# Shaping a nanobody against a rubrerythrin-domain protein

The surface this nanobody covers is mostly helical, with hydrophobic side chains set among charged ones. It belongs to a rubrerythrin diiron-binding domain-containing protein from Bacillota. All structures and binding effects described here are computed, not measured.

Target sequence: MICLICGMKVTSRSFDFNKYSFIEKNTEQEIINCPFCGVSKVYLDNQKNVYNVEKSLLDKQTIKILDNAMKLEVYNGEFYEEASKLAKSESLKKMFKDLSNIEFMHAKVHKRLGGFSELPKLHKPDYTRHNTDKLLLEEANKREEHAVLFYMRNMSKVSSEIVKKVFKALSEVEKQHIDLTNK

Starting nanobody: QVQLVESGGGLVQPGGSLRLSCAASGFTSDPDISTDMGWFRQAPGQGLEAVAAIDDDGSSTYYADSVKGRFTISRDNSKNTLYLQMNSLRAEDTAVYYCAALEYPKDREYPGNMYWGQGTLVTVSS

Predicted complex (target, then binder):
Amino acid sequence: MICLICGMKVTSRSFDFNKYSFIEKNTEQEIINCPFCGVSKVYLDNQKNVYNVEKSLLDKQTIKILDNAMKLEVYNGEFYEEASKLAKSESLKKMFKDLSNIEFMHAKVHKRLGGFSELPKLHKPDYTRHNTDKLLLEEANKREEHAVLFYMRNMSKVSSEIVKKVFKALSEVEKQHIDLTNK
Amino acid sequence: QVQLVESGGGLVQPGGSLRLSCAASGFTSDPDISTDMGWFRQAPGQGLEAVAAIDDDGSSTYYADSVKGRFTISRDNSKNTLYLQMNSLRAEDTAVYYCAALEYPKDREYPGNMYWGQGTLVTVSS
């Protein structure tokens, strides 16, 4: 199977990648989510190609929205990478590392759709003041809520039905991350 | 300091209607900052669900599939007030409803500042 959102192949060797980022986990016999980007199994297919869009068909507003989406996902992925190092609980370390991988994959999806040449280099905030697992989870939860609102706000503004489908799929992932980090 | 105060919750029978309001204050006057608003809900024993969202000028709206066609989000920026018109209410709409706001730079998305109200209870029961 290939994921129509991120383009990665789901196989018997990859089905459980990023498993600590999921409430409901894949098994070899039952794939629930894409292990690389987290989208529902409805976006996995054996015969279709990854969603793509002709760059010349995107208006300037949609390209700007994709650029902002890519930057937000990198901003959140870098937070989760640092949170995985700062967390004290081993289960939270694993969860934050897997969430970092998911967010960076989302950034790569937006990079591809927007035709951007590279992921952005962002100024990295100092997260050392988030010095408890509770503070890290509160920050994570705020970022996931922000991401949901971002996708909700921009879904009607983008001019491509393909980009709308991608935003819907990714917003569903971020909603699950709210539940995961709110515990 | 941004403050959000919800009102309009209560007890209603299935098929009934309610209108929620969220009075907002303290948004930045910086013209380079946008403010989006939305409604979230949490049913007993459930996670937080995004219900509806509206952009800063009201031109774009979004609805969860579970409420689409029954709920209408709107905002009146002259009053700094967000609304949720809820029609054809069902028992599964029973939840605490939270108003949310996001301030963010127009030229990029981060950093975003997220603000929450205290919530208003909606109970749909016969």

In the starting model, the binder's CDR3 loop lies across target residues Leu72, Tyr75, His146, Leu149 and Phe150. Nearby, target Arg153 forms salt bridges with binder Asp36 and Glu109. CDR2 reaches target Met152 and Lys157, while framework residues extend the footprint to Glu145 and Ile178.

Each design applies its swaps to the parent sequence, meaning the best sequence so far, and is compared with it.

## 1. L102I/M114N

The L102I/M114N variant is predicted to bind the target worse. In the parent sequence, these CDR3 residues share target Leu149, with Leu102 also touching His146 and Met114 touching Glu145. Isoleucine branches closer to the backbone than leucine, and asparagine is shorter and more polar than methionine, so either could loosen this packing. That remains an inference, because the variant cannot be placed reliably on the target. Neither swap is kept.

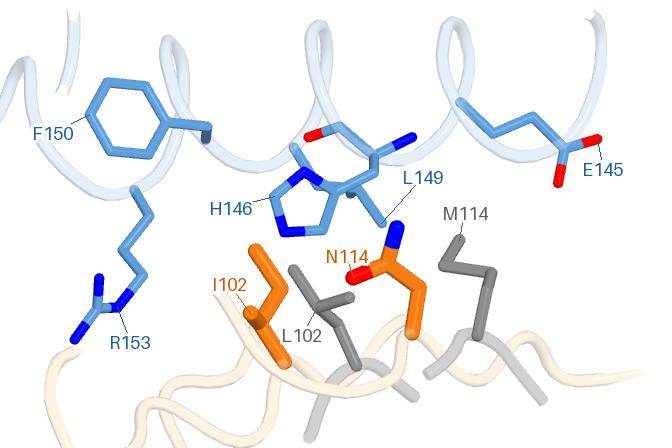
L102I and M114N near target Glu145, His146 and Leu149, with old side chains in gray, new ones in orange and target residues in blue. The close-ups each come from a single predicted structure, whose polar contacts are dashed; the text goes by what most predictions agree on, which may be fewer bonds.

## 2. D36I/E109R

For this binder, D36I/E109R greatly hinders predicted binding. Asp36 in CDR1 and Glu109 in CDR3 both pair with target Arg153, and Glu109 also hydrogen-bonds to His146 and lies against Leu72 and Phe150. The swaps remove both negative charges and add a positive one. No dependable complex emerges, plausibly because attraction to Arg153 gives way to repulsion. The parent sequence stands.

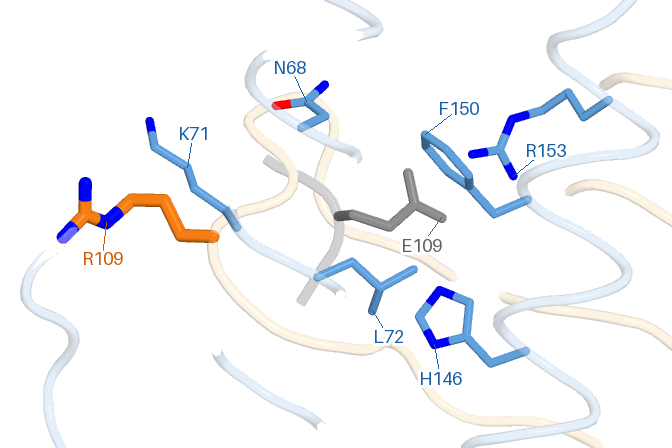
E109R, with the variant laid onto the earlier design's pose, near target His146, Phe150 and Arg153.

## 3. D30S/P111A/N113K

With D30S/P111A/N113K, predicted binding goes up. Positions 30 in CDR1 and 113 in CDR3 make no lasting target contact before or after, and CDR3 position 111 only grazes target Tyr75 as either proline or alanine.

The contacts shift elsewhere. Binder Tyr110 now reaches target Leu72 and Met114 reaches His146, while binder Asp55 and Tyr104 lose their packing against Arg153. Removing proline's backbone constraint may let CDR3 settle differently, but no single swap can take the credit. All three enter the parent sequence.

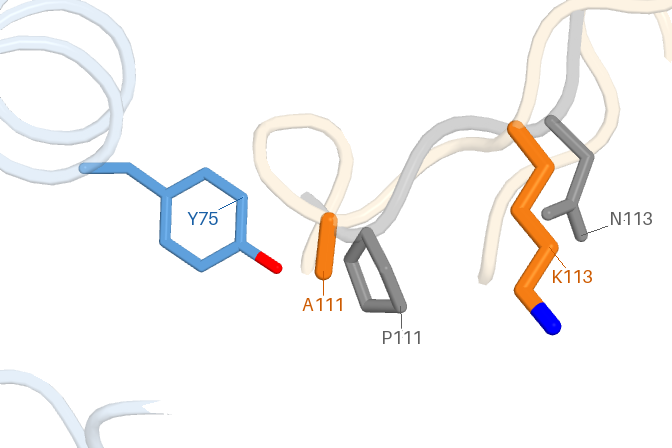
P111A and N113K, shown with target Tyr75.

## 4. L102N/E109D

When L102N/E109D is introduced, the modelled complex is far weaker. Asparagine puts a polar amide where Leu102 covers target His146 and Leu149. Aspartate keeps the charge of Glu109 but is a methylene shorter, and may be unable to reach target Arg153 while the backbone hydrogen bond to His146 holds. The variant's geometry is too uncertain to confirm either explanation, and both swaps are dropped.

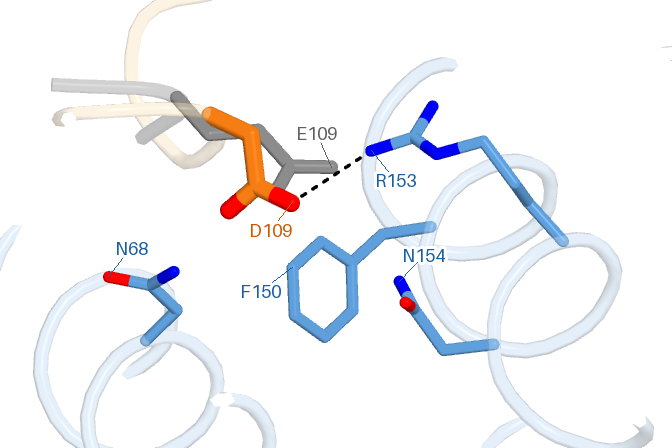
E109D beside target Phe150, Arg153 and Asn154.

## 5. Y110L/M114Y

Predicted affinity for the Y110L/M114Y variant goes down sharply. In the parent sequence, Tyr110 of CDR3 nestles among target Lys71, Leu72, Tyr75 and Leu122, while Met114 lies along Glu145, His146 and Leu149. Leucine lacks the broad, flat ring that may suit the first site, and tyrosine may be too bulky for the second. No credible binding mode is found, and the parent sequence is retained.

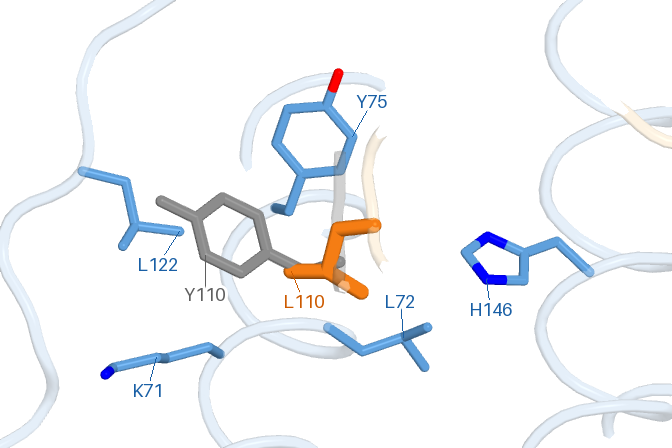
Y110L among target Lys71, Leu72, Tyr75 and Leu122.

## 6. Y104F/E109D

Y104F/E109D is a large loss for predicted binding. Tyr104 in CDR3, which by now only brushes target Arg153, gives up its hydroxyl, while the acid that bridges to that arginine is shortened again. Both swaps look conservative, yet the model cannot settle on a complex. Since design 4 shares E109D, suspicion falls on the shorter acid, though it is not tested alone. Neither swap goes forward.

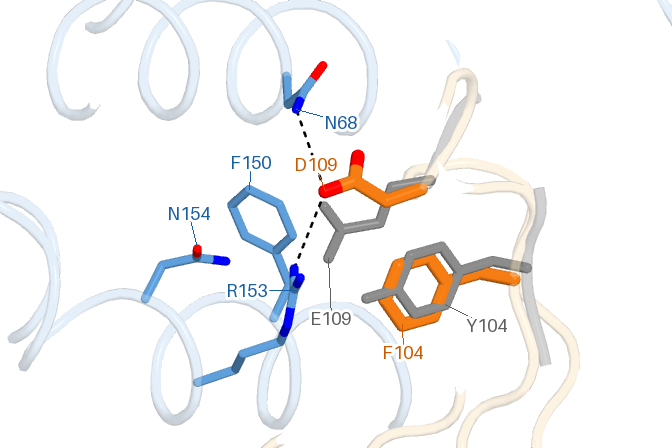
Y104F and E109D near target Phe150, Arg153 and Asn154.

## 7. S30D/A111P

The S30D/A111P variant is expected to bind the target worse. It restores two starting residues while keeping Lys113. Position 30 still has no stable partner, and position 111 still just skims target Tyr75.

However, binder Tyr110 loses target Leu72 and Met114 loses His146, the very contacts gained in design 3. Renewed packing of binder Tyr104 against Arg153 and a backbone hydrogen bond between binder Asp107 and target Lys64 apparently do not compensate. Lys113 alone therefore seems insufficient to explain the earlier gain, and Ser30 and Ala111 stay.

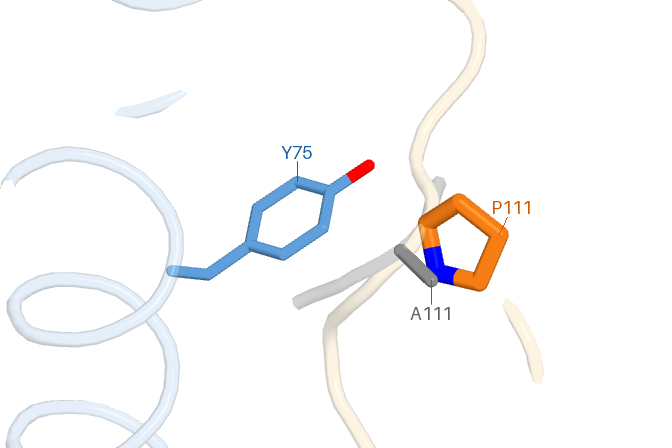
A111P beside target Tyr75.

## 8. Y110G/M114I

For this binder, Y110G/M114I severely hinders computed binding. Glycine removes the whole side chain that sits between target Lys71, Leu72, Tyr75 and Leu122, and probably makes CDR3 more flexible. Isoleucine is shorter and stiffer than Met114 and may follow the helix around target His146 less well. The variant has no trustworthy placement and is set aside.

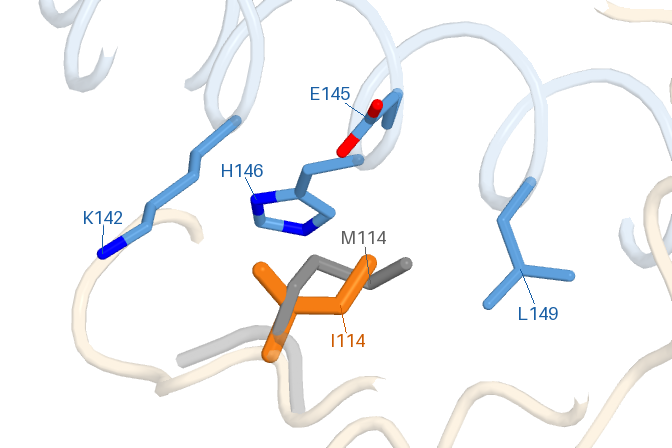
M114I, with the variant laid onto the earlier design's pose, near target Lys142, Glu145, His146 and Leu149.

## 9. S60Q/E109K

With S60Q/E109K, predicted binding goes down steeply. Ser60 in CDR2 makes only glancing contact with target Ser156 and Lys157, whereas Glu109 engages His146, Phe150 and Arg153. Reversing the charge beside Arg153, as in design 2, is the likelier cause. The modelled complex is unreliable, however, and a cost from glutamine cannot be excluded. The parent sequence is unchanged.

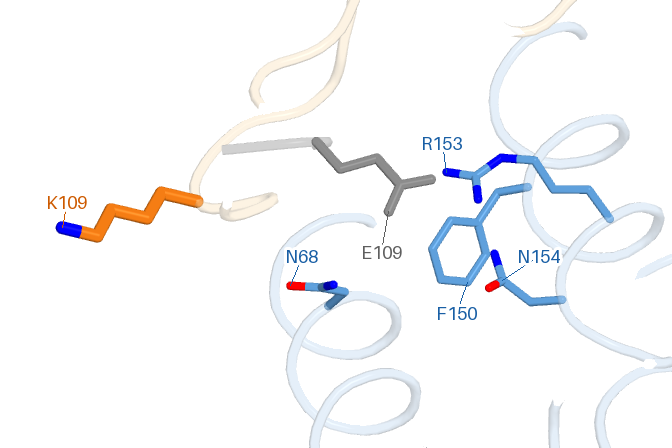
E109K, with the variant laid onto the earlier design's pose, near target Phe150, Arg153 and Asn154.

## 10. D36H/P105L

When D36H/P105L is introduced, the complex is predicted to be tighter. His36 still rests against target Arg153, replacing the aspartate's salt bridge with a hydrogen bond. Meanwhile binder Asp55 gains a salt bridge to that arginine, and Leu102 loses its contact with target Leu149.

The new arrangement around Arg153 may be more favorable. Position 105 in CDR3 has no persistent target contact with either residue, but losing its proline could also affect the loop. Both swaps join the parent sequence.

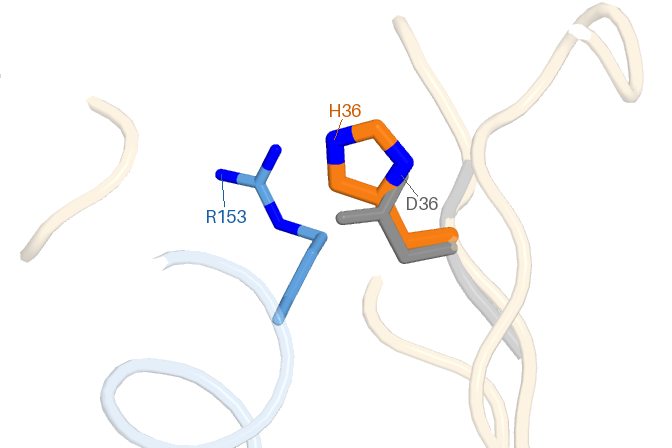
D36H beside target Arg153.

## 11. E109V/M114I

Predicted affinity for the E109V/M114I variant falls a long way. Val109 keeps the backbone hydrogen bond to target His146 and the contact with Phe150, but cannot form the salt bridge with Arg153. At position 114, contact moves from target His146 and Leu149 to Lys142 and Glu145, giving a hydrophobic side chain charged neighbors. Either change could account for the decline, and both swaps are discarded.

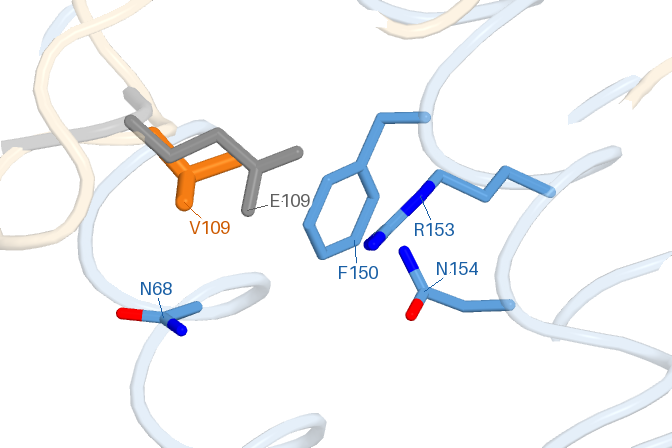
E109V near target Phe150, Arg153 and Asn154.

## 12. D55M/Y110F

D55M/Y110F is a major loss for modelled binding. Asp55 in CDR2 pairs with target Arg153 and Lys157, which uncharged methionine cannot do. Phenylalanine preserves the ring of Tyr110 near target Leu72 and Tyr75 but lacks its hydroxyl. The lost charge is an appealing explanation, although without a reliable structure or separate swaps the hydroxyl cannot be dismissed. The parent sequence stays.

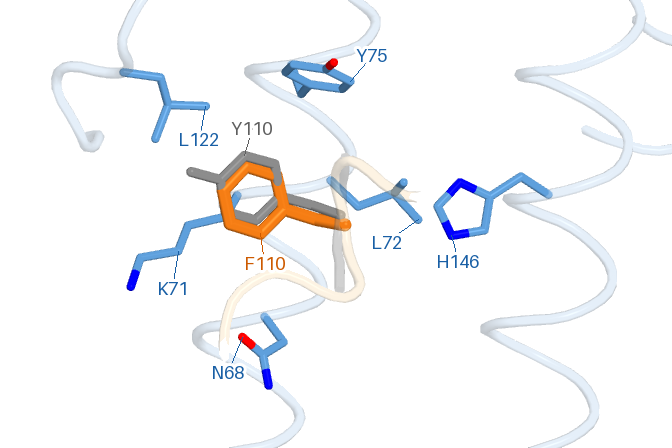
Y110F among target Lys71, Leu72, Tyr75 and Leu122.

## 13. H36N/S60L

The H36N/S60L variant is computed to bind the target worse. Asn36 still touches target Arg153 but loses the hydrogen bond, perhaps because it has less reach than histidine. Leu60 makes fuller contact with target Lys157 than serine does, and binder Tyr104 gains a hydrogen bond to Arg153. With gains alongside the loss, the contacts only partly explain the result. Neither swap is retained.

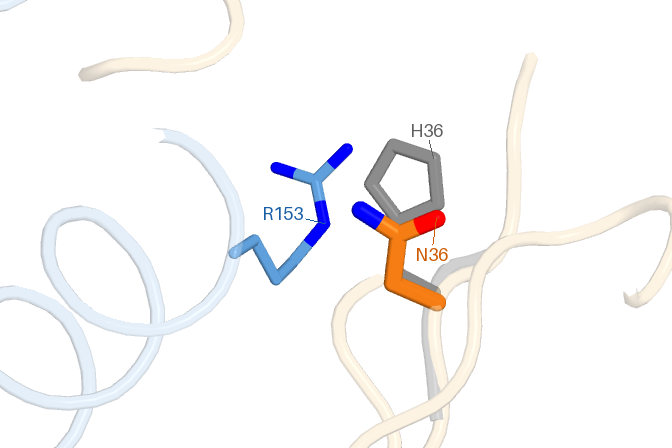
H36N beside target Arg153.

## 14. H36D/A111P

For this binder, H36D/A111P strongly hinders predicted binding. In the parent sequence, His36 hydrogen-bonds to target Arg153 and Ala111 now sits against Tyr75, whereas the variant finds no convincing fit. Aspartate might compete with binder Asp55 for the arginine, and proline might constrain CDR3. Both occur in the starting nanobody, so their effect probably depends on the surrounding sequence. His36 and Ala111 remain.

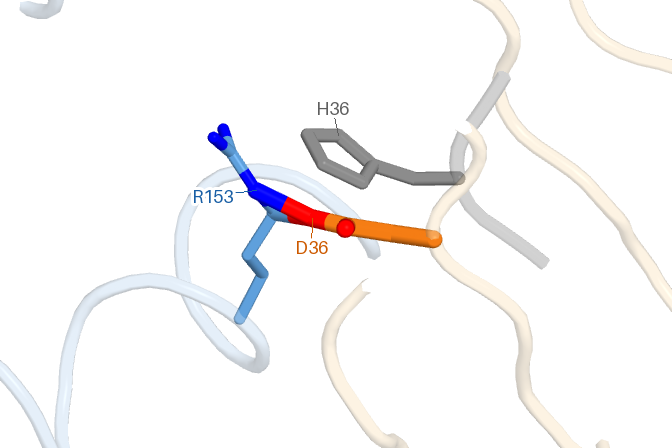
H36D beside target Arg153.

## 15. T35I/S59G

With T35I/S59G, predicted binding goes up. Neither position 35 in CDR1 nor position 59 in CDR2 touches the target consistently, before or after. Elsewhere, binder Leu48 gains contact with target Ile178, Tyr62 with Lys157, and Leu102 with Leu149. Isoleucine may alter packing within the binder and glycine may relax CDR2, but any such effect is indirect and cannot be assigned to one swap. Both are kept.

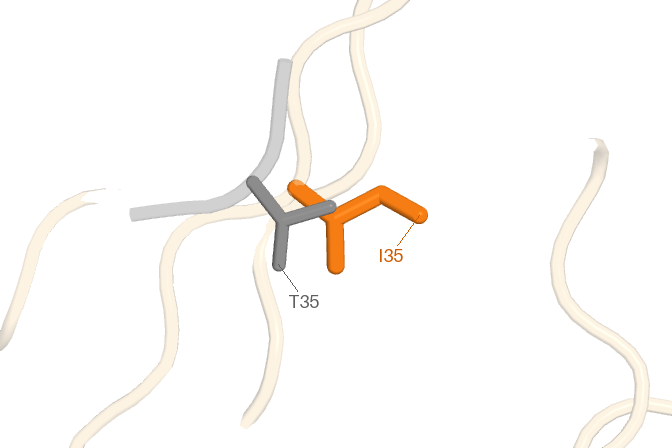
T35I, with no target residue close enough to be drawn.

## The resulting binder and its target

Design 15 is the best overall, carrying D30S/T35I/D36H/S59G/P105L/P111A/N113K. It is predicted to bind far better than the starting nanobody, with moderate confidence in the modelled interface.

Final sequence: QVQLVESGGGLVQPGGSLRLSCAASGFTSSPDISIHMGWFRQAPGQGLEAVAAIDDDGGSTYYADSVKGRFTISRDNSKNTLYLQMNSLRAEDTAVYYCAALEYLKDREYAGKMYWGQGTLVTVSS

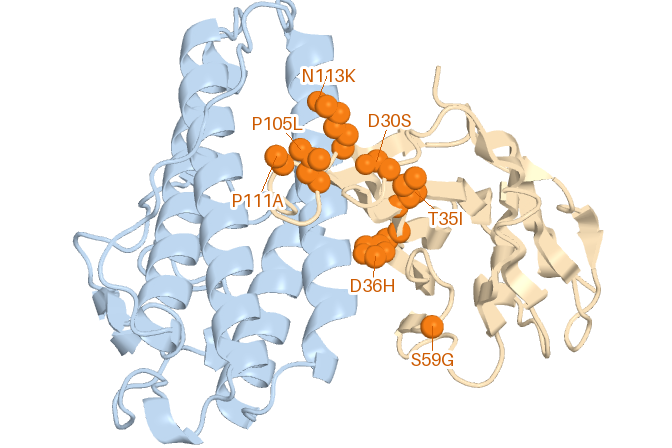
The whole final complex, with the target in pale blue, the binder in pale orange and side chains that differ from the start as orange spheres.

The predictions favor a binder that surrounds target Arg153 with polar partners: a full-length glutamate at 109, an aspartate at 55 and a hydrogen-bonding histidine at 36. They also favor tyrosine at 110 among target Lys71, Leu72, Tyr75 and Leu122, with a small alanine beside it at 111. Hydrophobic Leu102 and flexible Met114 cover target His146 and Leu149. Around this core, binder Phe40, Leu48 and Trp116 meet target Glu145, while Ala50 and Tyr62 cover Met152, although no swap tests these positions.

The designs predicted to fare worst include those that shorten, neutralize or reverse the acid at 109, or replace Tyr110 or Asp55. Replacing Leu102 or Met114, or restoring Pro111, also accompanies losses. Because swaps always come in groups, these cautions are inferences. Overall, the predictions favor leaving those anchors intact and adjusting the loop residues around them.